# Fitting a minibinder to a helix-turn-helix regulator

The starting design is a 73-residue, two-helix minibinder with no clearly defined position on its target, a helix-turn-helix transcriptional regulator from Erysipelotrichales. All structures and binding effects here are computed, not measured.

Target sequence: MSYEYQDKSLPNRFKQCRIEANIDIKTMSDLLGVQRRSIRKYESSQTIPSAPNLVKMHQAYNVSLDFLMHIDDYRNHIEYINKALGIDDELLKLISSVNNLNHIKRINNFIKIHYKEYKL

Starting binder: MKKWTKEQREEFERERKAYFEELKEFLRSADESEKKAPEELKKIIREIQDKLFDEMMDRQEKRWDEFYKRLRQ

Computed backbone of the complex, before any changes:
């Protein structure tokens, strides 16, 4: 098997997401109603799963279809929004420790407004 | 759909980054000040920090209102 085959990847996060979800090939083949070799072929980009099976994979692995299909790099929509707004993990931690409810509301409202304007 | 110029997008990104860095620095500094304070002063320090937070947010909200007015001409 050549390394060039990996470089052809149209969406090849199937193996990554299965391993991160702690699901073995047998369990996934049973879930999709396919043979184990079909799972291996999906993960090596030899075949493309059907749309119904992509939905089942997205649900089983608990990641967005866009992430699973390598369309974007964010596992879910919330992660995308935070990164697009430039809110790092340290700031999120500091905000989560704010005890004043009115301050939390002011921070959230400011973020909501700037998210809207950014999309324009 | 309104389109911003490259310069307007770069200014927006700088202003957004500056806002979040100021917020982060304020929250970090406020947490450190409260932790260092003698117990009998913590309530007063929290009240001062609450007022300072509101003043910071007032300044930022005004700054951003002016920024958007410039972009929407």
């Amino acid at each position: 098997m050549s390394y060039e085959y990996q470089d052809k990847s149209l969406p090849n996060r199937f193996k990554q997401c299965r391993i991160e979800a702690n699901i073995d090939i047998k369990t996934m083949s049973d879930l999709l109603g396919v043979q184990r070799r079909s799972i291996r072929k999906y993960e090596s980009s030899q075949t493309i799963p059907s749309a119904p099976n992509l939905v089942k994979m997205h649900q089983a692995y608990n990641v967005s279809l866009d992430f699973l299909m390598h369309i974007d790099d964010y596992r879910n929509h919330i992660e995308y929004i935070n990164k697009a707004l430039g809110i790092d993990d340290e700031l999120l931690k500091l905000i989560s420790s704010v005890n004043n409810l009115n301050h939390i509301k002011r921070i959230n409202n400011f973020i909501k407004i700037h998210y809207k304007e950014y999309k324009l | 759909m309104k389109k911003w110029t490259k310069e307007q997008r770069e200014e927006f990104e700088r202003e957004r980054k500056a806002y979040f860095e100021e917020l982060k620095e304020f929250l970090r500094s406020a947490d450190e000040s409260e932790k260092k304070a003698p117990e009998e002063l913590k309530k007063i320090i929290r009240e001062i920090q609450d007022k300072l937070f509101d003043e910071m947010m007032d300044r930022q909200e005004k700054r951003w209102d002016e920024f958007y007015k410039r972009l929407r001409q």

Each mutant is made from, and compared with, the best design so far. Residues belong to the binder unless marked as the target's.

## The two binder helices

Q: Can the Y19->K, D58->N mutant out-bind the starting design?

A: No, it is predicted to fall short. Neither design docks reliably, so contacts cannot explain why.

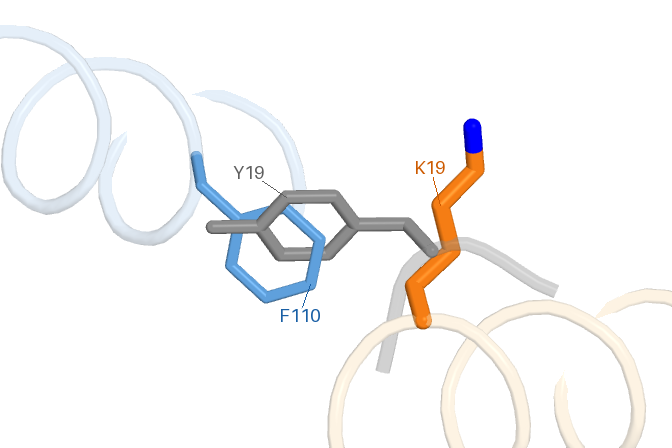
Y19->K near target F110, with the old side chain gray, the new one orange and the target residue blue. Here and below, any dashes link polar atoms that lie close in one sampled model; the text counts only contacts that most of the models share.

Q: What happens to binding with K2->R and E61->Y?

A: Predicted binding is roughly unchanged. The binder's placement remains uncertain, and the starting design stays.

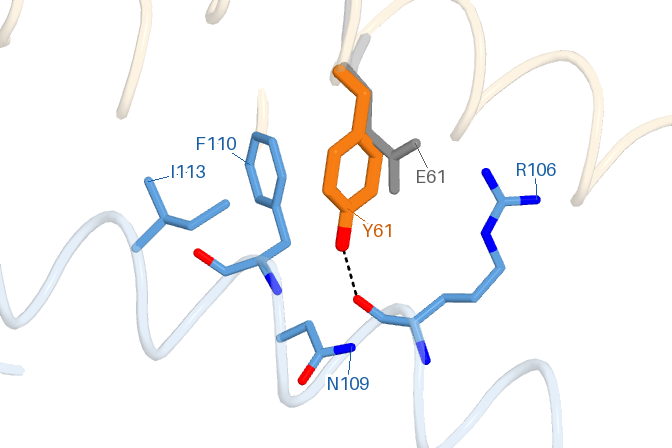
E61->Y near target R106, N109, F110 and I113.

Q: Are K17->T and L52->K together positive, negative or null for affinity?

A: Positive, by a large predicted margin, and both carry forward. Neither new residue contacts the target steadily, so the benefit may be indirect, perhaps through how the helices sit together.

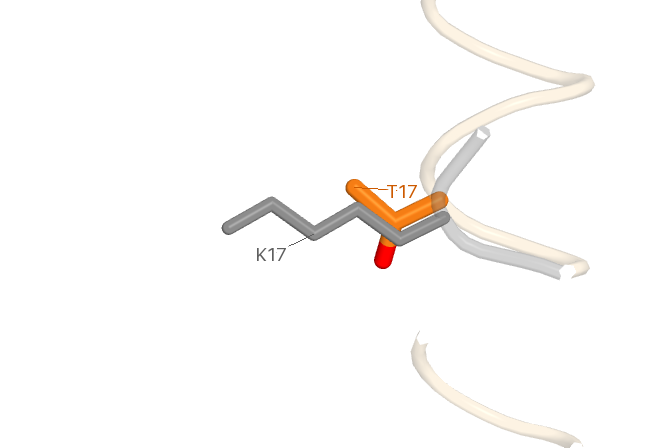
K17->T, with no target residue close enough to draw.

Q: Do R16->G, Y19->F and D54->N weaken binding?

A: No, they strengthen predicted binding, and all three carry forward. R16 hydrogen-bonds to the backbone of target A84 and L85, whereas G16 only grazes L85. F19 keeps the ring contact with target F110, and N54 turns a salt bridge to target R106 into a hydrogen bond. F12 and E13 gain packing on target L85 and A84 respectively, so removing the long arginine may let helix 1 settle differently.

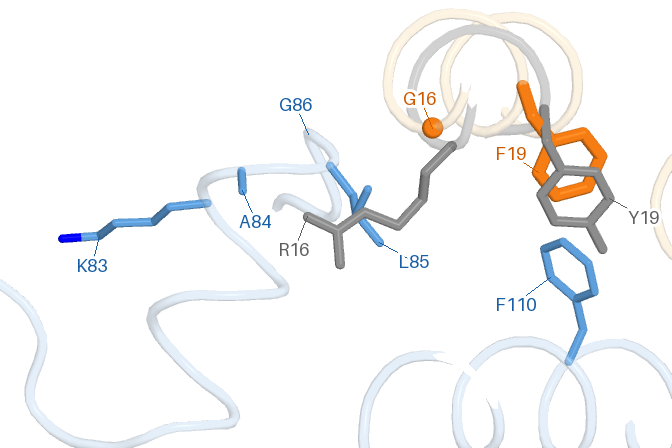
R16->G and Y19->F near target A84, L85 and F110.

## Around target L85 and F110

Q: Does the F12->Y, P38->G mutant bind more tightly than the best design so far?

A: No, predicted binding is far weaker. Beforehand, F12 rests against target L85 and Y118, while P38 lies in a loop without lasting target contact. The mutant has no reliable placement, perhaps because glycine loosens a loop that proline stiffens.

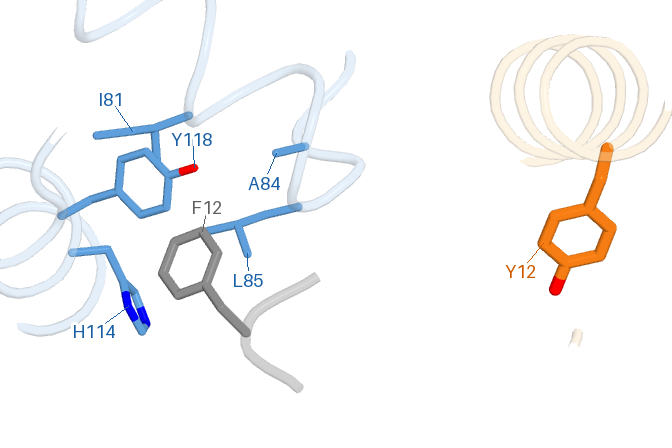
F12->Y laid onto the earlier pose, near target A84, L85 and Y118.

Q: Can the L23->I, F53->R, E61->F mutant out-bind the best design so far?

A: No, it falls far short in the prediction and no longer docks clearly. Originally, L23 meets target L91 and I107, F53 meets target H103, R106 and I107, and E61 salt-bridges target R106. Adding a positive charge and removing a negative one beside that arginine is probably unfavorable.

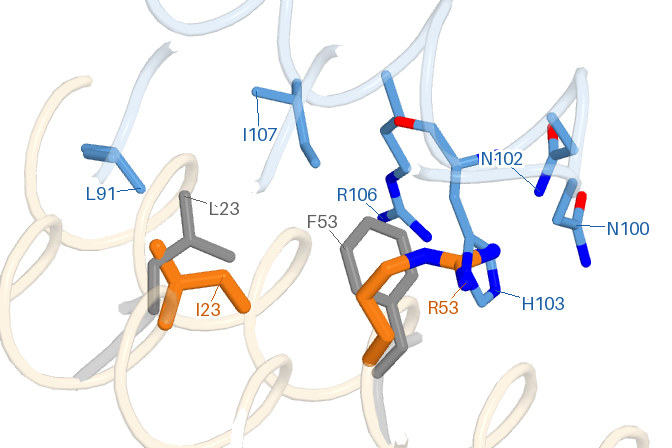
F53->R and L23->I laid onto the earlier pose, near target L91, H103, R106 and I107.

Q: What happens to binding with F12->Y and Q60->E?

A: It is predicted to improve, and both mutations carry forward. The ring at 12 keeps target L85 and trades target Y118 for A84, while position 60 still leans on target F110. T17 gains packing and a backbone-to-backbone hydrogen bond with target L85, which may anchor helix 1. Neither mutation can be credited alone.

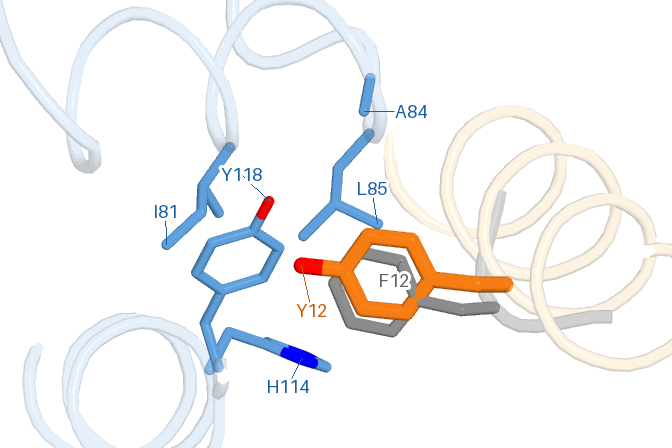
F12->Y near target A84, L85 and Y118.

Q: Are L23->E and R28->P together positive, negative or null for affinity?

A: Strongly negative in the prediction, with no dependable docking. E23 puts a charge where leucine meets nonpolar target L91 and I107. P28 removes the side chain that salt-bridges target E90, and may also distort helix 1.

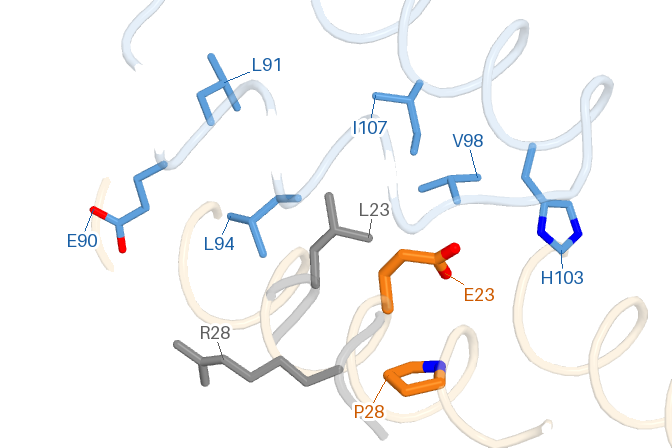
L23->E and R28->P near target E90, L91, L94 and I107.

## Helix 2 and target R106

Q: Do D31->L and E61->V weaken binding?

A: No, predicted binding looks unaffected, and neither is kept. L31 gains a contact with target S97, while V61 still touches target F110 but loses the salt bridge to target R106. The effects may cancel, or both may be small.

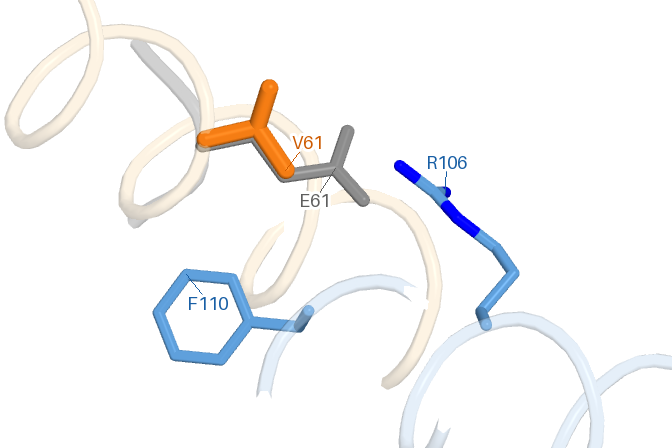
E61->V near target R106 and F110.

Q: Does the D31->L, P38->G, E61->V mutant bind more tightly than the best design so far?

A: No, computed binding is far weaker. Only P38->G separates it from the previous mutant, so that mutation accounts for the drop. Neither residue at 38 holds the target steadily, suggesting that proline matters by shaping the loop.

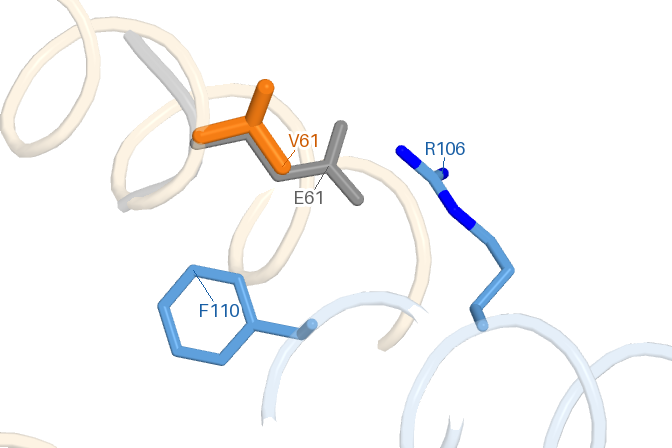
E61->V in the triple mutant, near target R106 and F110.

Q: Can the M57->R, D58->E mutant out-bind the best design so far?

A: No, it is predicted to fall far short. M57 lies against target R106 and F110, whereas R57 meets target N109, possibly repelled by R106. E58 keeps its charge but loses the salt bridge to target R106. The binder shifts, and Y12 and T17 leave target L85.

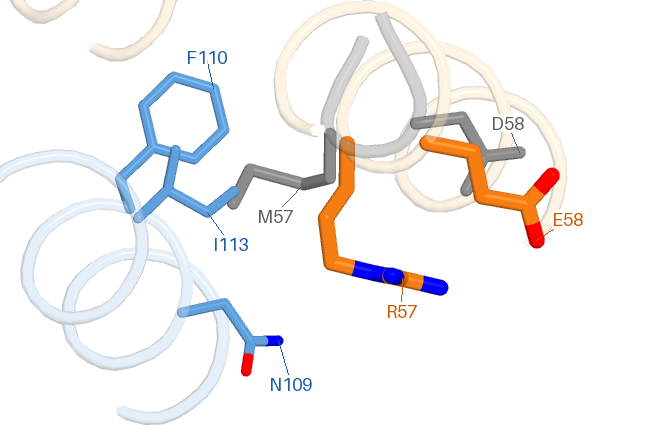
M57->R and D58->E near target N109, F110 and I113, with the old binder laid onto the new pose.

## Helix 1 and the interface edges

Q: What happens to binding with E13->Q and R72->Q?

A: Little changes in the prediction, and neither is kept. Packing on target A84 from position 13 and the salt bridge to target E117 from position 72 both fade to glancing contacts, suggesting that neither is essential.

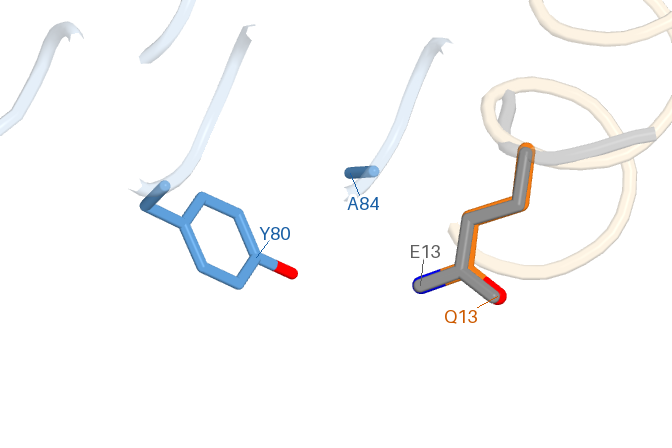
E13->Q near target Y80 and A84.

Q: Are G16->R, E34->A and N54->D together positive, negative or null for affinity?

A: Negative, by a large predicted margin. R16 regains its hydrogen bond to the backbone of target L85, D54 regains its salt bridge to target R106, and position 34 still has no lasting contact. However, Y12 and E13 lose their packing in the target A84–L85 patch, perhaps displaced by the arginine.

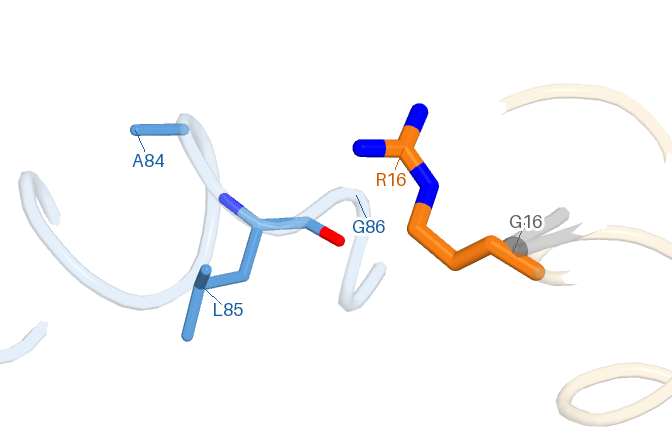
G16->R near target A84, L85 and G86.

Q: Do E13->L, K24->Y and M57->W weaken binding?

A: Yes, predicted binding drops sharply. L13 still meets target A84, but Y24 exchanges salt bridges to target D88 and E90 for a hydrogen bond to E90. The larger W57 adds contact with target I107, while T17 loses target L85. Lost charge pairing and added bulk are both plausible causes.

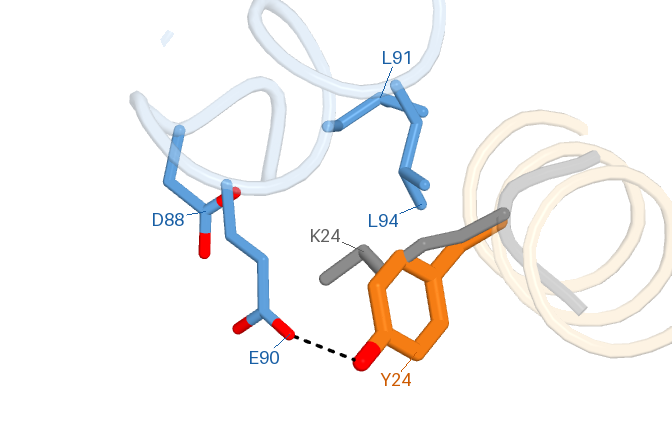
K24->Y near target D88, E90, L91 and L94.

Q: Does the R9->Q, E13->L, Y68->F mutant bind more tightly than the best design so far?

A: No, modelled binding is far weaker. L13 keeps target A84, but Q9 loses the hydrogen bond to target Y80, and F68, lacking a hydroxyl, loses the one to target H114. These polar links may help align the helices.

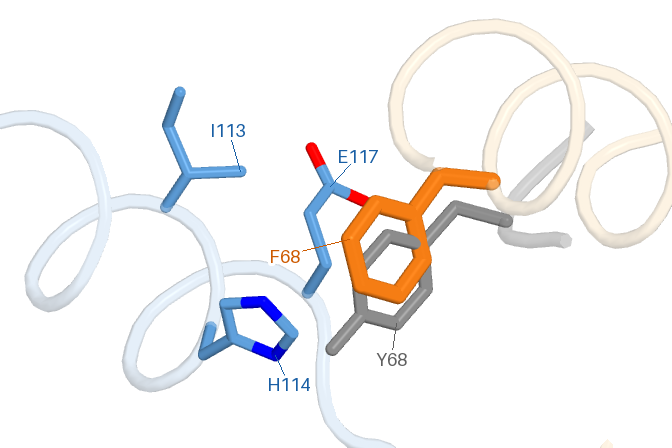
Y68->F near target I113, H114 and E117.

Q: Can the T17->W, K24->I mutant out-bind the best design so far?

A: No, it falls far short in the prediction, and its placement becomes uncertain. Tryptophan may crowd the backbone contact between position 17 and target L85, while isoleucine cannot replace lysine's salt bridges to target D88 and E90.

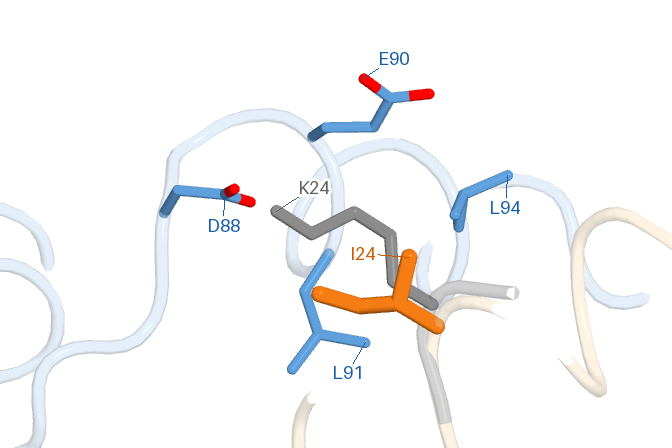
K24->I near target D88, E90, L91 and L94.

Q: What happens to binding with R9->W and F20->V?

A: It is predicted to get much weaker. F20 nestles among target L85, I87, L91, F110, I111 and H114, but V20 reaches only L85, probably leaving this largely hydrophobic pocket underfilled. W9 also trades a hydrogen bond to target Y80 for packing on target Y80 and Y118.

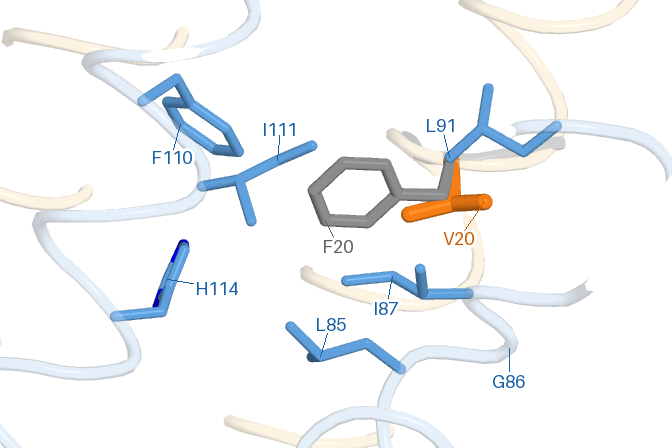
F20->V near target L85, I87, L91, F110, I111 and H114.

Q: Are W4->K and Y12->M together positive, negative or null for affinity?

A: Negative, according to the prediction. Position 4 swaps packing on target Y118 for contacts with target E117 and L120. M12 leaves target A84 and L85 for target H114, E117 and Y118, and T17 stops packing on target L85. The new contacts apparently do not compensate.

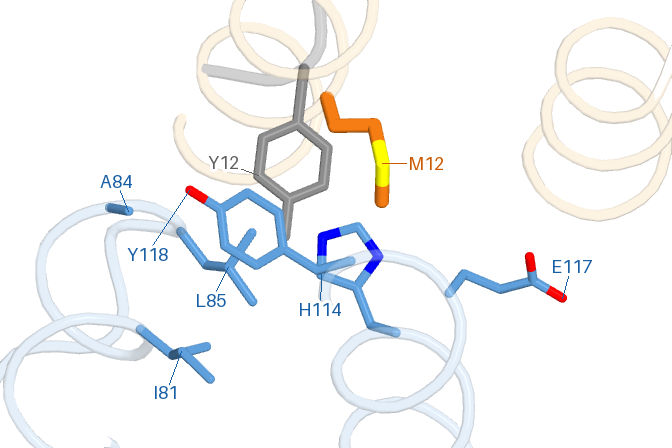
Y12->M near target A84, L85, H114, E117 and Y118.

## The whole interface

The best design overall carries F12->Y, R16->G, K17->T, Y19->F, L52->K, D54->N and Q60->E. It has a confidently modelled interface and is predicted to bind far better than the start.

Final binder: MKKWTKEQREEYEREGTAFFEELKEFLRSADESEKKAPEELKKIIREIQDKKFNEMMDREEKRWDEFYKRLRQ

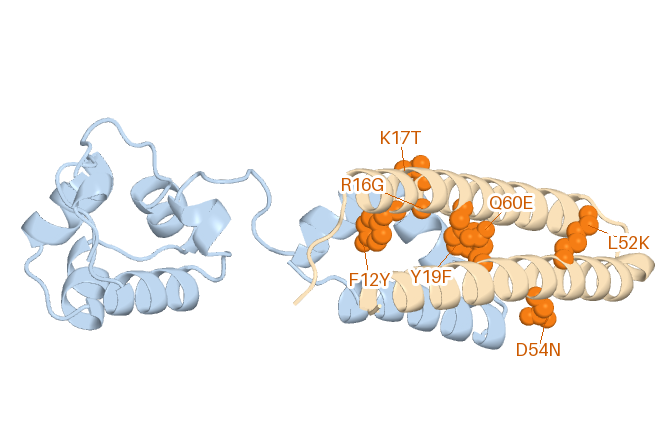
The final complex, with the target pale blue, the binder pale orange and side chains that differ from the start as orange spheres.

The predictions favor a hydrophobic center: a large aromatic at 20 for the pocket between target L85 and F110, leucines at 23 and 27, and F19, F53, M57 and W64 along the target helix bearing I107 and F110. Near target A84 and L85, they favor an aromatic at 12 and small residues at 16 and 17.

Around that center, they favor complementary polar groups: positive K24 and R28 for the acidic patch at target D88 and E90, negative D58 for target R106, and hydrogen-bonding R9 and Y68 for target Y80 and H114. Because mutations come in groups, most of these preferences are inferred. The salt bridges from E61 and R72 appear more dispensable.

The predictions argue against shrinking F20, putting charge at 23, placing arginine opposite target R106, crowding target L85, or replacing the loop's P38 with glycine.